Student: The target is the CRISPR-associated endoribonuclease Cas2 from Haliscomenobacteraceae, possibly one domain of it: MHLISYDIQDDALRLQLAKLLIQFGLHRIQYSVFMGRLKASRLPKLQKALQSLQAGKRWHSEDSIMLLPLHQYSEDNLEFIGPLPDRWLEITEKIHTLIL

The starting design is an 83-residue minibinder: SAEEVVREAIERAKERGAPEKMIEILEEVLEKIENGKKVRVIEDEKDIVIVDDDDEFLVFLSFDDEDIEFMALGPGEDVSINQ

Modelled complex:
């Protein structure tokens, strides 16, 4: 599980970054925060794509992208003050089949 | 060079039987580069990232063993292909 957070000033670059994260299978959980599972083989591919954005003309010197691998403990204990993100159970793979 | 990388990517995609839409997009990218569009290219054996200096488009391409992964992200058109 990875959490990706970004602070990007340019609106167009910020949109492109969000599209990129969505295409890599991540889910938006806050305005500039994405979360999802990345296979070990896909993480370097995403990192290359993100690094390519830093070299562009729209990247401001104070822009940043944070990638945080989440331990299972952190994932299980993540707390929201306010509404849960859409599809939170799917994102965390905590969909339970109830036998009744 | 960027042109060379894109030409080789087109050839490799054709050899792998990639969908014609993927080839068309790559040929459009090549044409833009040939017409003076500046791009950045990041590549290794399997993966190619092409992004223009104005961040108006990004193309991600991966030739994994039996799979092709392709993303084209732009201001107006987003395409994703997995084969």
């Amino acid at each position: 599980m990875h959490l990706i957070s970004y602070d990007i000033q340019d609106d167009a670059l910020r949109l492109q970054l969000a599209k990129l994260l969505i295409q890599f299978g991540l889910h938006r959980i806050q305005y500039s925060v994405f979360m999802g599972r990345l296979k070990a083989s896909r993480l370097p591919k995403l990192q290359k794509a993100l690094q390519s954005l830093q070299a562009g003309k729209r990247w401001h010197s104070e822009d940043s992208i944070m990638l945080l691998p989440l331990h299972q403990y952190s994932e299980d204990n993540l707390e929201f003050i306010g509404p849960l993100p859409d599809r939170w159970l799917e994102i965390t793979e905590k969909i339970h089949t109830l036998i009744l | 060079s960027a042109e060379e990388v894109v030409r080789e990517a087109i050839e490799r995609a054709k050899e792998r039987g990639a969908p014609e839409k993927m080839i068309e997009i790559l040929e459009e990218v090549l044409e833009k580069i040939e017409n003076g569009k500046k791009v950045r290219v990041i590549e290794d054996e399997k993966d190619i990232v092409i992004v223009d200096d104005d961040d108006e488009f990004l193309v991600f391409l991966s030739f994994d063993d039996e799979d092709i992964e392709f993303m084209a992200l732009g201001p107006g058109e987003d395409v994703s292909i997995n084969q």

Where do they meet?

Tutor: Mainly along the target's helices, where nonpolar Leu13, Leu20 and Phe24 lie among basic Lys19, Arg42, Lys45 and Lys48, and at a loop carrying Lys57 and Arg58. The binder presents strands and loops. Every structure and binding outcome here is computed, not measured.

Student: The first trial combines Asp44Thr, Asp54Leu and Met71Tyr. Binder loop residues Asp44 and Asp54 make a salt bridge to target Lys48 and a backbone hydrogen bond to Arg58, respectively, while strand residue Met71 touches target Gln23 and Phe24. What happens to binding?

Tutor: It is predicted to weaken, with no reliable placement of the binder. Lost acidic groups or a bulky tyrosine could be responsible.

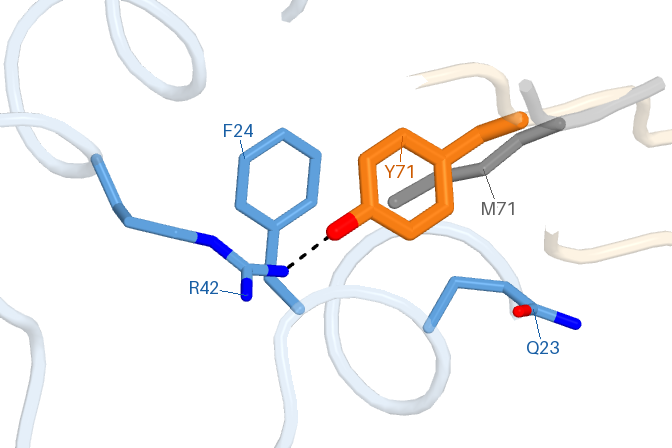
Met71Tyr near target Gln23, Phe24 and Arg42, with the old side chain gray, the new one orange and target residues blue. Each close-up shows one of several predicted models, with close polar atoms joined by dashes; a bond that most other predictions lack is treated as absent in the text.

Student: Binder Glu56, in a loop, only grazes target Gln16. Is Glu56Thr stronger or weaker than the starting design?

Tutor: Neither; it is predicted to be on par. Threonine also just brushes Gln16, so this side chain probably contributes little.

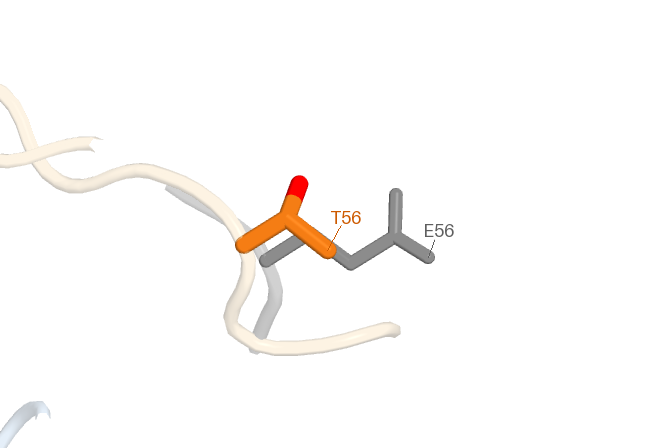
Glu56Thr, with no target residue close enough to draw.

Student: Take Arg40Asn, Leu58Val and Gly74Glu. Binder Arg40 hydrogen-bonds to target Ser52's backbone and touches target Ala55. Binder Leu58 meets target Leu20, and Gly74's backbone bonds to target Lys19. Does this variant outperform the start?

Tutor: No, it underperforms in the prediction, and its position is uncertain. Valine may fall short of Leu20, or replacing glycine may strain the backbone, but no mutation is isolated.

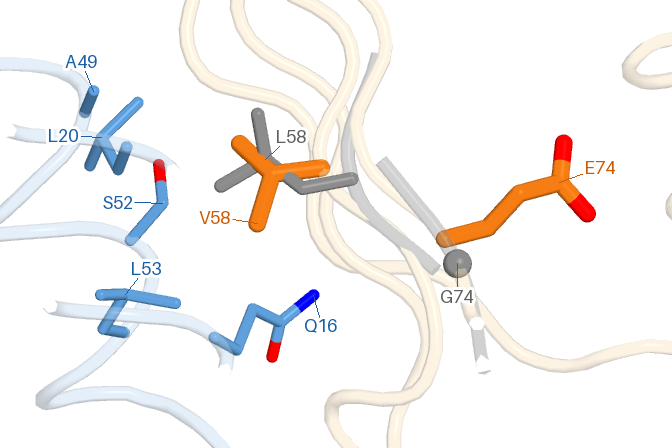
Leu58Val and Gly74Glu, with target Gln16, Leu20, Ala49, Ser52 and Leu53.

Student: Binder Asp44 pairs with target Lys48, and strand residue Glu69 with target Arg42. Binder loop residue Asp55 touches target Leu13 and Arg58, hydrogen-bonding to the latter's backbone. What do Asp44Asn, Asp55Ser and Glu69Arg do together?

Tutor: Predicted binding gets weaker, and no convincing complex forms. Trading acids for neutral or positive groups plausibly suits this basic surface poorly.

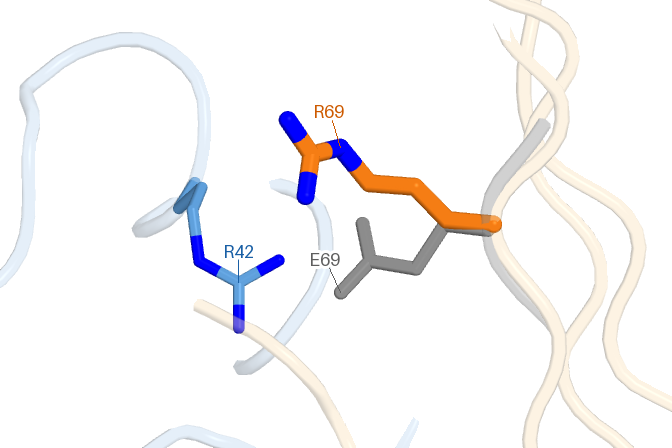
Glu69Arg near target Arg42, with the variant overlaid on the earlier design's pose.

Student: Is Arg40Glu alone stronger or weaker, replacing the binder strand residue that touches target Ser52 and Ala55?

Tutor: Weaker, by prediction, with no dependable binding geometry. Backbone carbonyls near the end of that target helix may repel an acid, despite the site's overall positive charge.

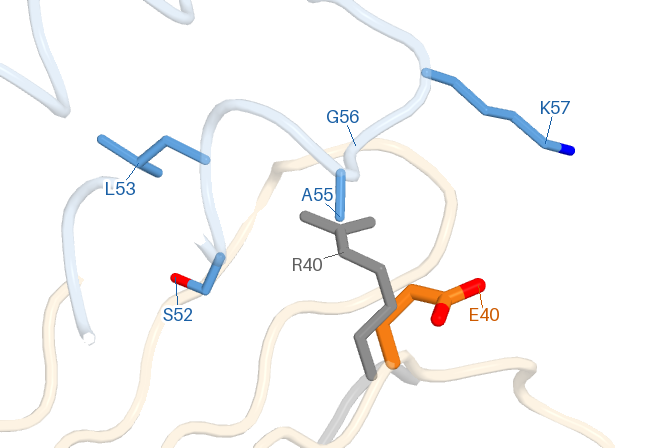
Arg40Glu, with target Ser52, Leu53, Ala55, Gly56 and Lys57.

Student: Does Asp55Trp, at the binder's contact with target Leu13 and Arg58, beat the starting design?

Tutor: No, it is expected to bind less well, and its placement is unresolved. The large indole ring probably cannot fit between the target's helix and loop.

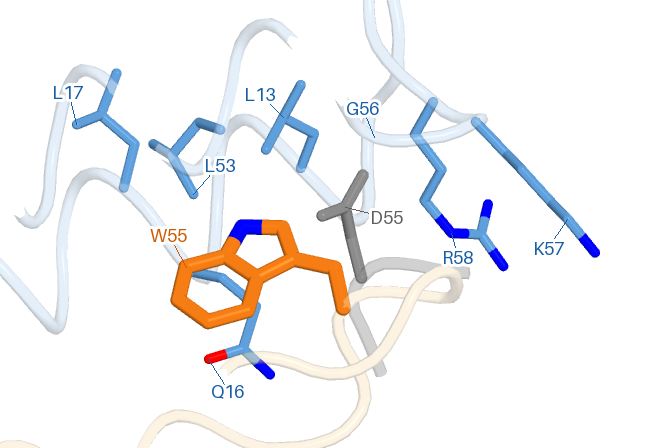
Asp55Trp, with target Leu13, Gln16, Leu53 and Arg58 among the surrounding residues.

Student: Consider Asp44Glu, Val49Ala and Leu73Gln. Binder Asp44 pairs with target Lys48. On the binder's strands, Val49 touches target Ala49, and Leu73 lies against target Lys19, Leu20 and Gln23. What happens?

Tutor: Modelled binding weakens, leaving no trustworthy arrangement. Shrinking one nonpolar side chain and making another polar may erode the packing, though the longer acid could also matter.

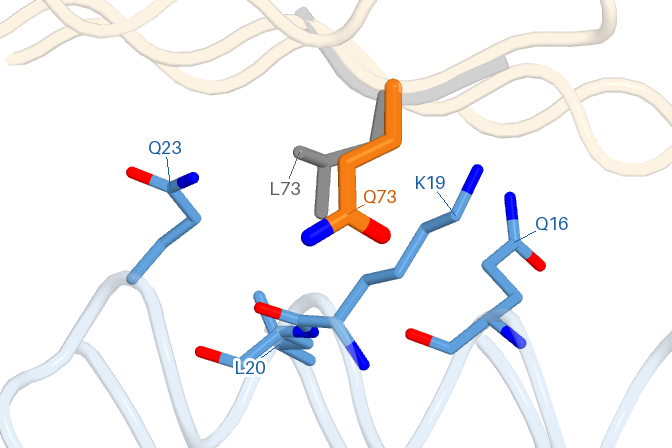
Leu73Gln near target Gln16, Lys19, Leu20 and Gln23, with the variant overlaid on the earlier design's pose.

Student: Binder Asp55 still touches target Leu13 and Arg58. Is Asp55Ala stronger or weaker?

Tutor: Stronger in the prediction, so it becomes the best design so far. The alanine gives up those contacts and rests on target Ala12. Binder Phe57 gains a backbone hydrogen bond to target Gln16, while binder Gly74 loses its bond to target Lys19. A methyl group probably suits this tight, partly nonpolar spot better than a charge.

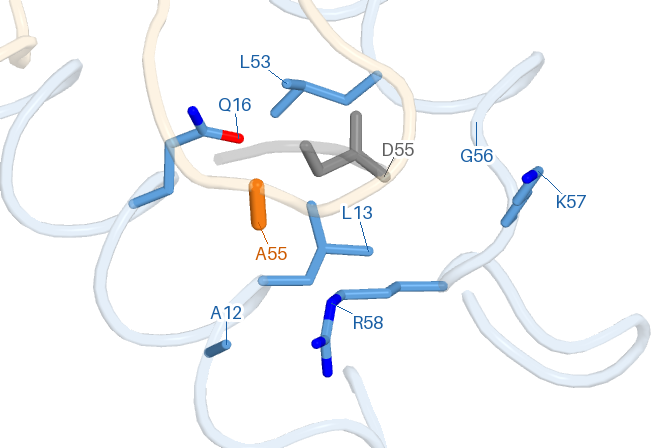
Asp55Ala, with target Ala12, Leu13, Gln16 and Arg58 among the surrounding residues.

Student: With binder Ala55 now against target Ala12, does Ala55Met outperform that design?

Tutor: No, it is predicted to do far worse, with no credible docking. Methionine is nonpolar too, so size is the likely problem, as with tryptophan.

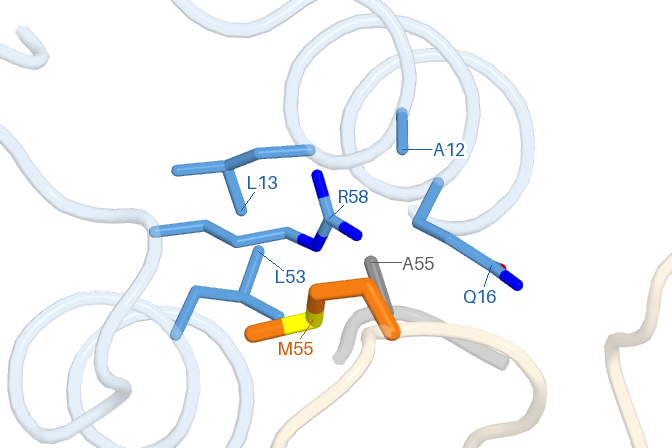
Ala55Met, with target Ala12, Leu13, Gln16, Leu53 and Arg58.

Student: What happens with Arg40Glu, Asp54Ser and Ala55Ser? Binder Arg40 touches target Ser52 and Ala55, binder Asp54's backbone bonds to target Arg58, and binder Ala55 meets target Ala12.

Tutor: Predicted binding gets much weaker, and the binder has no clear position. Arg40Glu is already unfavorable alone, so the serines' share is unknown.

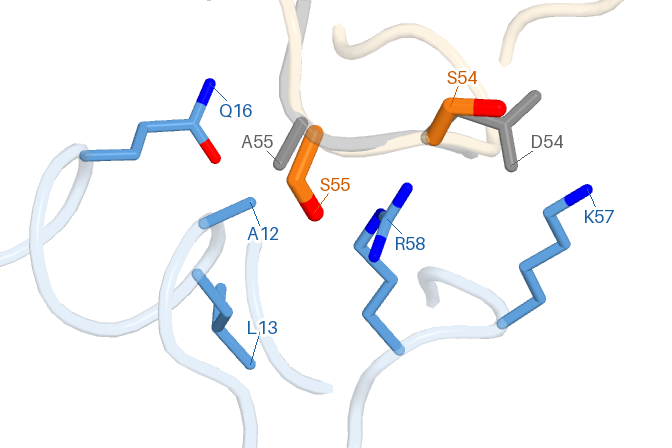
Ala55Ser and Asp54Ser, with target Ala12, Leu13, Gln16, Lys57 and Arg58.

Student: Binder loop residue Asp53 lies against target Lys57, and their backbones hydrogen-bond. Is Asp53Glu stronger or weaker?

Tutor: Far weaker, by prediction, with no reliable complex. The charge is unchanged, so the extra length may disturb the loop's fit.

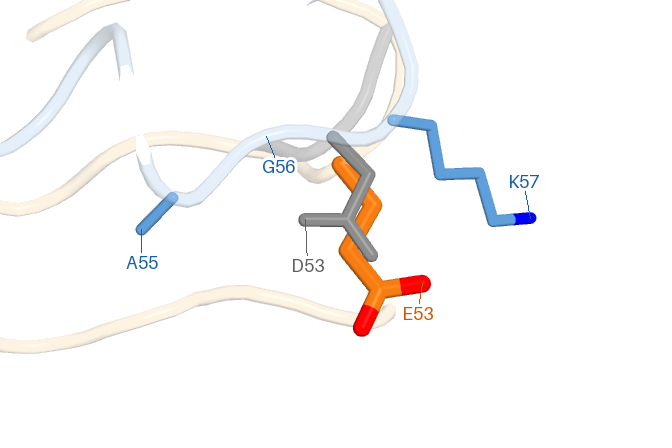
Asp53Glu, with target Ala55, Gly56 and Lys57.

Student: Does Asp53Ser, at that same contact with target Lys57, outperform the best design so far?

Tutor: No, it falls far behind in the prediction, again without a settled placement. Neither charge nor shortness alone seems enough. Aspartate's short carboxylate may shape the loop for backbone pairing.

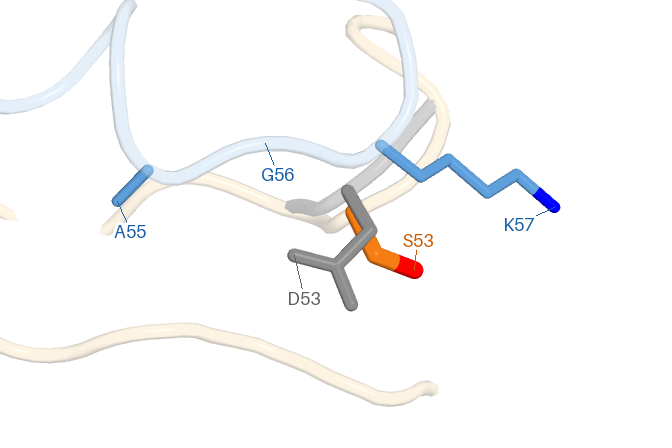
Asp53Ser, with target Ala55, Gly56 and Lys57.

Student: Binder Phe57, on a strand, bonds to target Gln16 through its backbone. What does Phe57Leu do?

Tutor: Binding is predicted to weaken. Yet that bond survives, binder Ala55 and Leu58 gain contact with Gln16, and binder Ser62 packs against target Lys45. The contacts don't explain the decline.

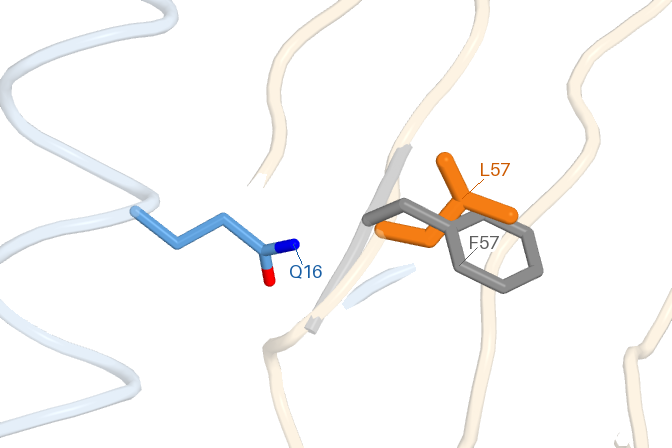
Phe57Leu beside target Gln16.

Student: Binder Met71 rests on target Gln23 and Phe24. Is Met71Ile stronger or weaker?

Tutor: Stronger, as modelled, and it joins Asp55Ala in the best design so far. Isoleucine keeps both contacts. Binder Val49, Phe60 and Ser62 gain packing against target Ser52, Phe24 and Lys45, respectively, while binder Leu73 and Ser80 lose hold of target Gln23. Beta-branched isoleucine favors strands and may seat the sheet more firmly.

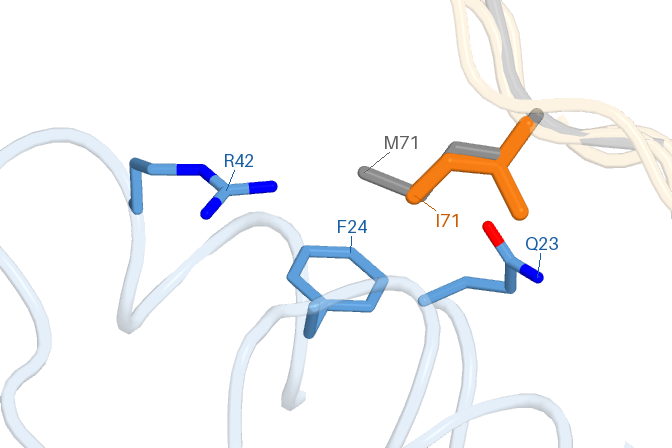
Met71Ile, with target Gln23, Phe24 and Arg42.

Student: Binder loop residue Lys46 has no lasting target contact. Does Lys46Glu outperform the new best?

Tutor: No, predicted performance is on par, so it is not kept. Binder Glu46 and Asp47 gain salt bridges to target Lys45, but binder Glu69 loses its own, and Val49 and Ser62 lose packing. The acids may simply be sharing one lysine.

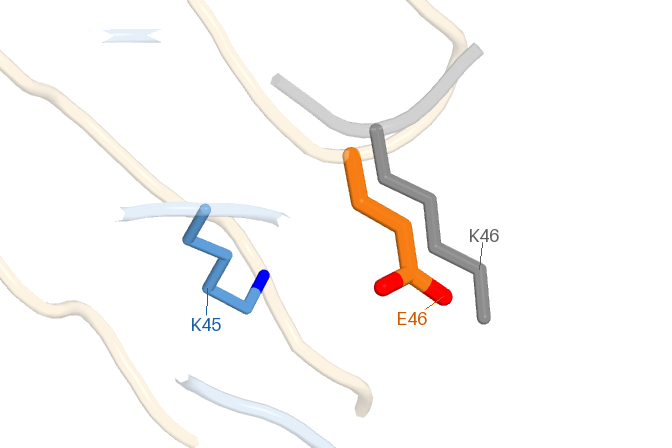
Lys46Glu beside target Lys45.

Student: Binder strand residue Asp64 forms a salt bridge with target Lys45. What happens with Asp64Glu?

Tutor: Predicted binding is roughly unchanged, and the best stays as it is. Glutamate keeps the bridge and adds packing against Lys45, while binder Val49 leaves target Ser52. A flexible lysine can probably reach either acid.

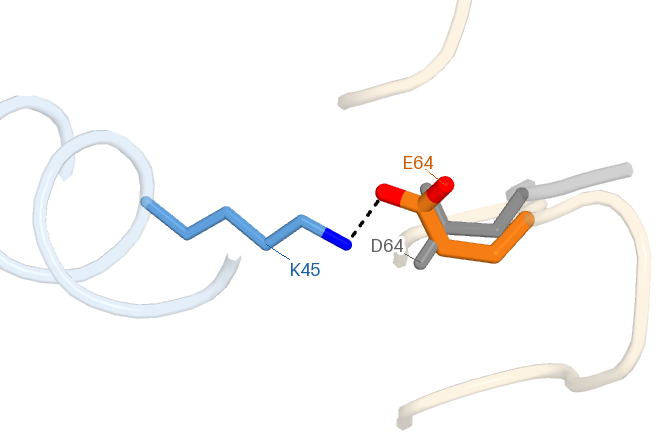
Asp64Glu beside target Lys45.

Student: Binder Lys37 sits in a loop without consistent target contact. Is Lys37Val stronger or weaker?

Tutor: Neither, by prediction. Valine also stays clear of the target, which probably explains the tie.

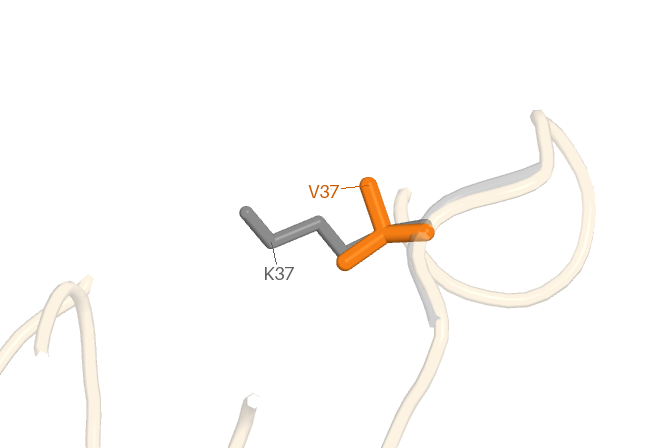
Lys37Val, with no target residue close enough to draw.

Student: Take Arg40Asn, Asp64Glu and Phe70Met. Binder Arg40 touches target Ser52 and Ala55, Asp64 pairs with target Lys45, and strand residue Phe70 has no regular target contact. Does this outperform the best design so far?

Tutor: Yes, in the prediction, and all three are carried forward. Binder Asn40 loses the Ser52 hydrogen bond but still touches target Ala55, Glu64 keeps the bridge, and Met70 stays off the interface. Binder Val49 and Val51 gain packing on target Ala49 and Ser52, respectively. Target Lys45 gains a bridge from binder Asp47 but loses Glu69's bridge and Ser62's packing. The sheet may settle closer to the helix. Asp64Glu alone makes little difference, but the credit cannot be assigned further.

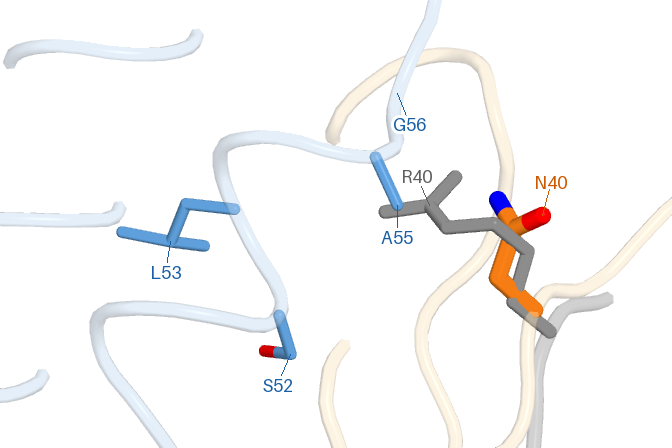
Arg40Asn, with target Ser52, Leu53, Ala55 and Gly56.

Student: Binder Ala55 now touches target Ala12 and Leu13. What happens with Ala55Gly?

Tutor: Predicted binding gets much weaker. Glycine only skims target Gln16 and Arg58. Binder Asp54 loses its packing on target Lys57 and its salt bridge to Arg58, although binder Leu58 gains contact with target Leu53. Removing the methyl probably leaves a gap and loosens the loop.

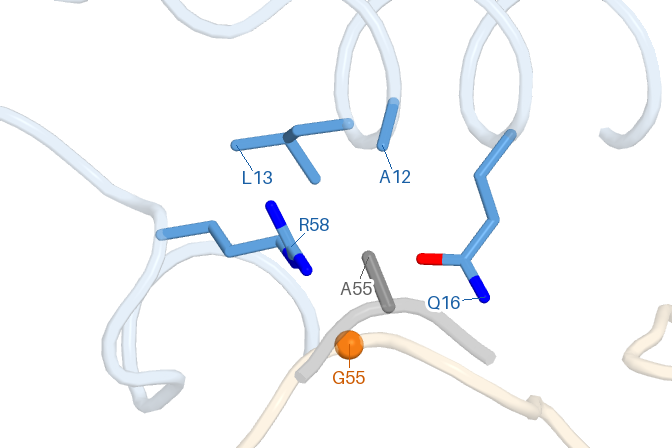
Ala55Gly, with target Ala12, Leu13, Gln16 and Arg58.

Student: Which design is best overall?

Tutor: The one carrying Arg40Asn, Asp55Ala, Asp64Glu, Phe70Met and Met71Ile. It is predicted to bind far better than the start, with a confidently modelled interface. Its sequence is: SAEEVVREAIERAKERGAPEKMIEILEEVLEKIENGKKVNVIEDEKDIVIVDDDAEFLVFLSFEDEDIEMIALGPGEDVSINQ

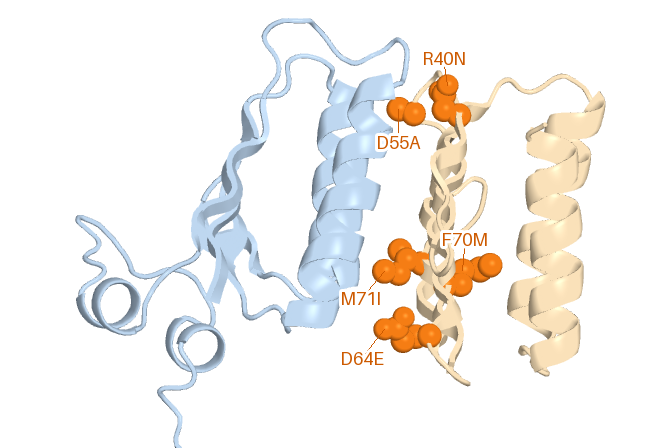
The whole final complex, with the target pale blue, the binder pale orange and side chains that differ from the start as orange spheres.

Student: What does this target want from a binder?

Tutor: The predictions favor a nonpolar strand surface edged with acids. Binder Leu58 and Leu73 cover target Leu20, Phe60 and Ile71 cover target Phe24, and Ile42, Val49 and Val51 gather around target Ser52. Binder Asp44, Asp47, Glu64, Glu69 and Asp78 pair with target Lys48, Lys45, Arg42 and Lys19, though most of these contacts are not tested individually.

The binder loop facing target Lys57 and Arg58 looks especially sensitive. The predictions favor aspartate at 53, with Asp54 supplying salt bridges, and alanine at 55 against target Ala12 and Leu13. Elsewhere on the binder they favor phenylalanine over leucine at 57 and isoleucine over methionine at 71, and accept either acid at 64. They disfavor bulk or glycine at 55, glutamate or serine at 53, and glutamate at 40, while another acid near target Lys45 brings no clear predicted gain.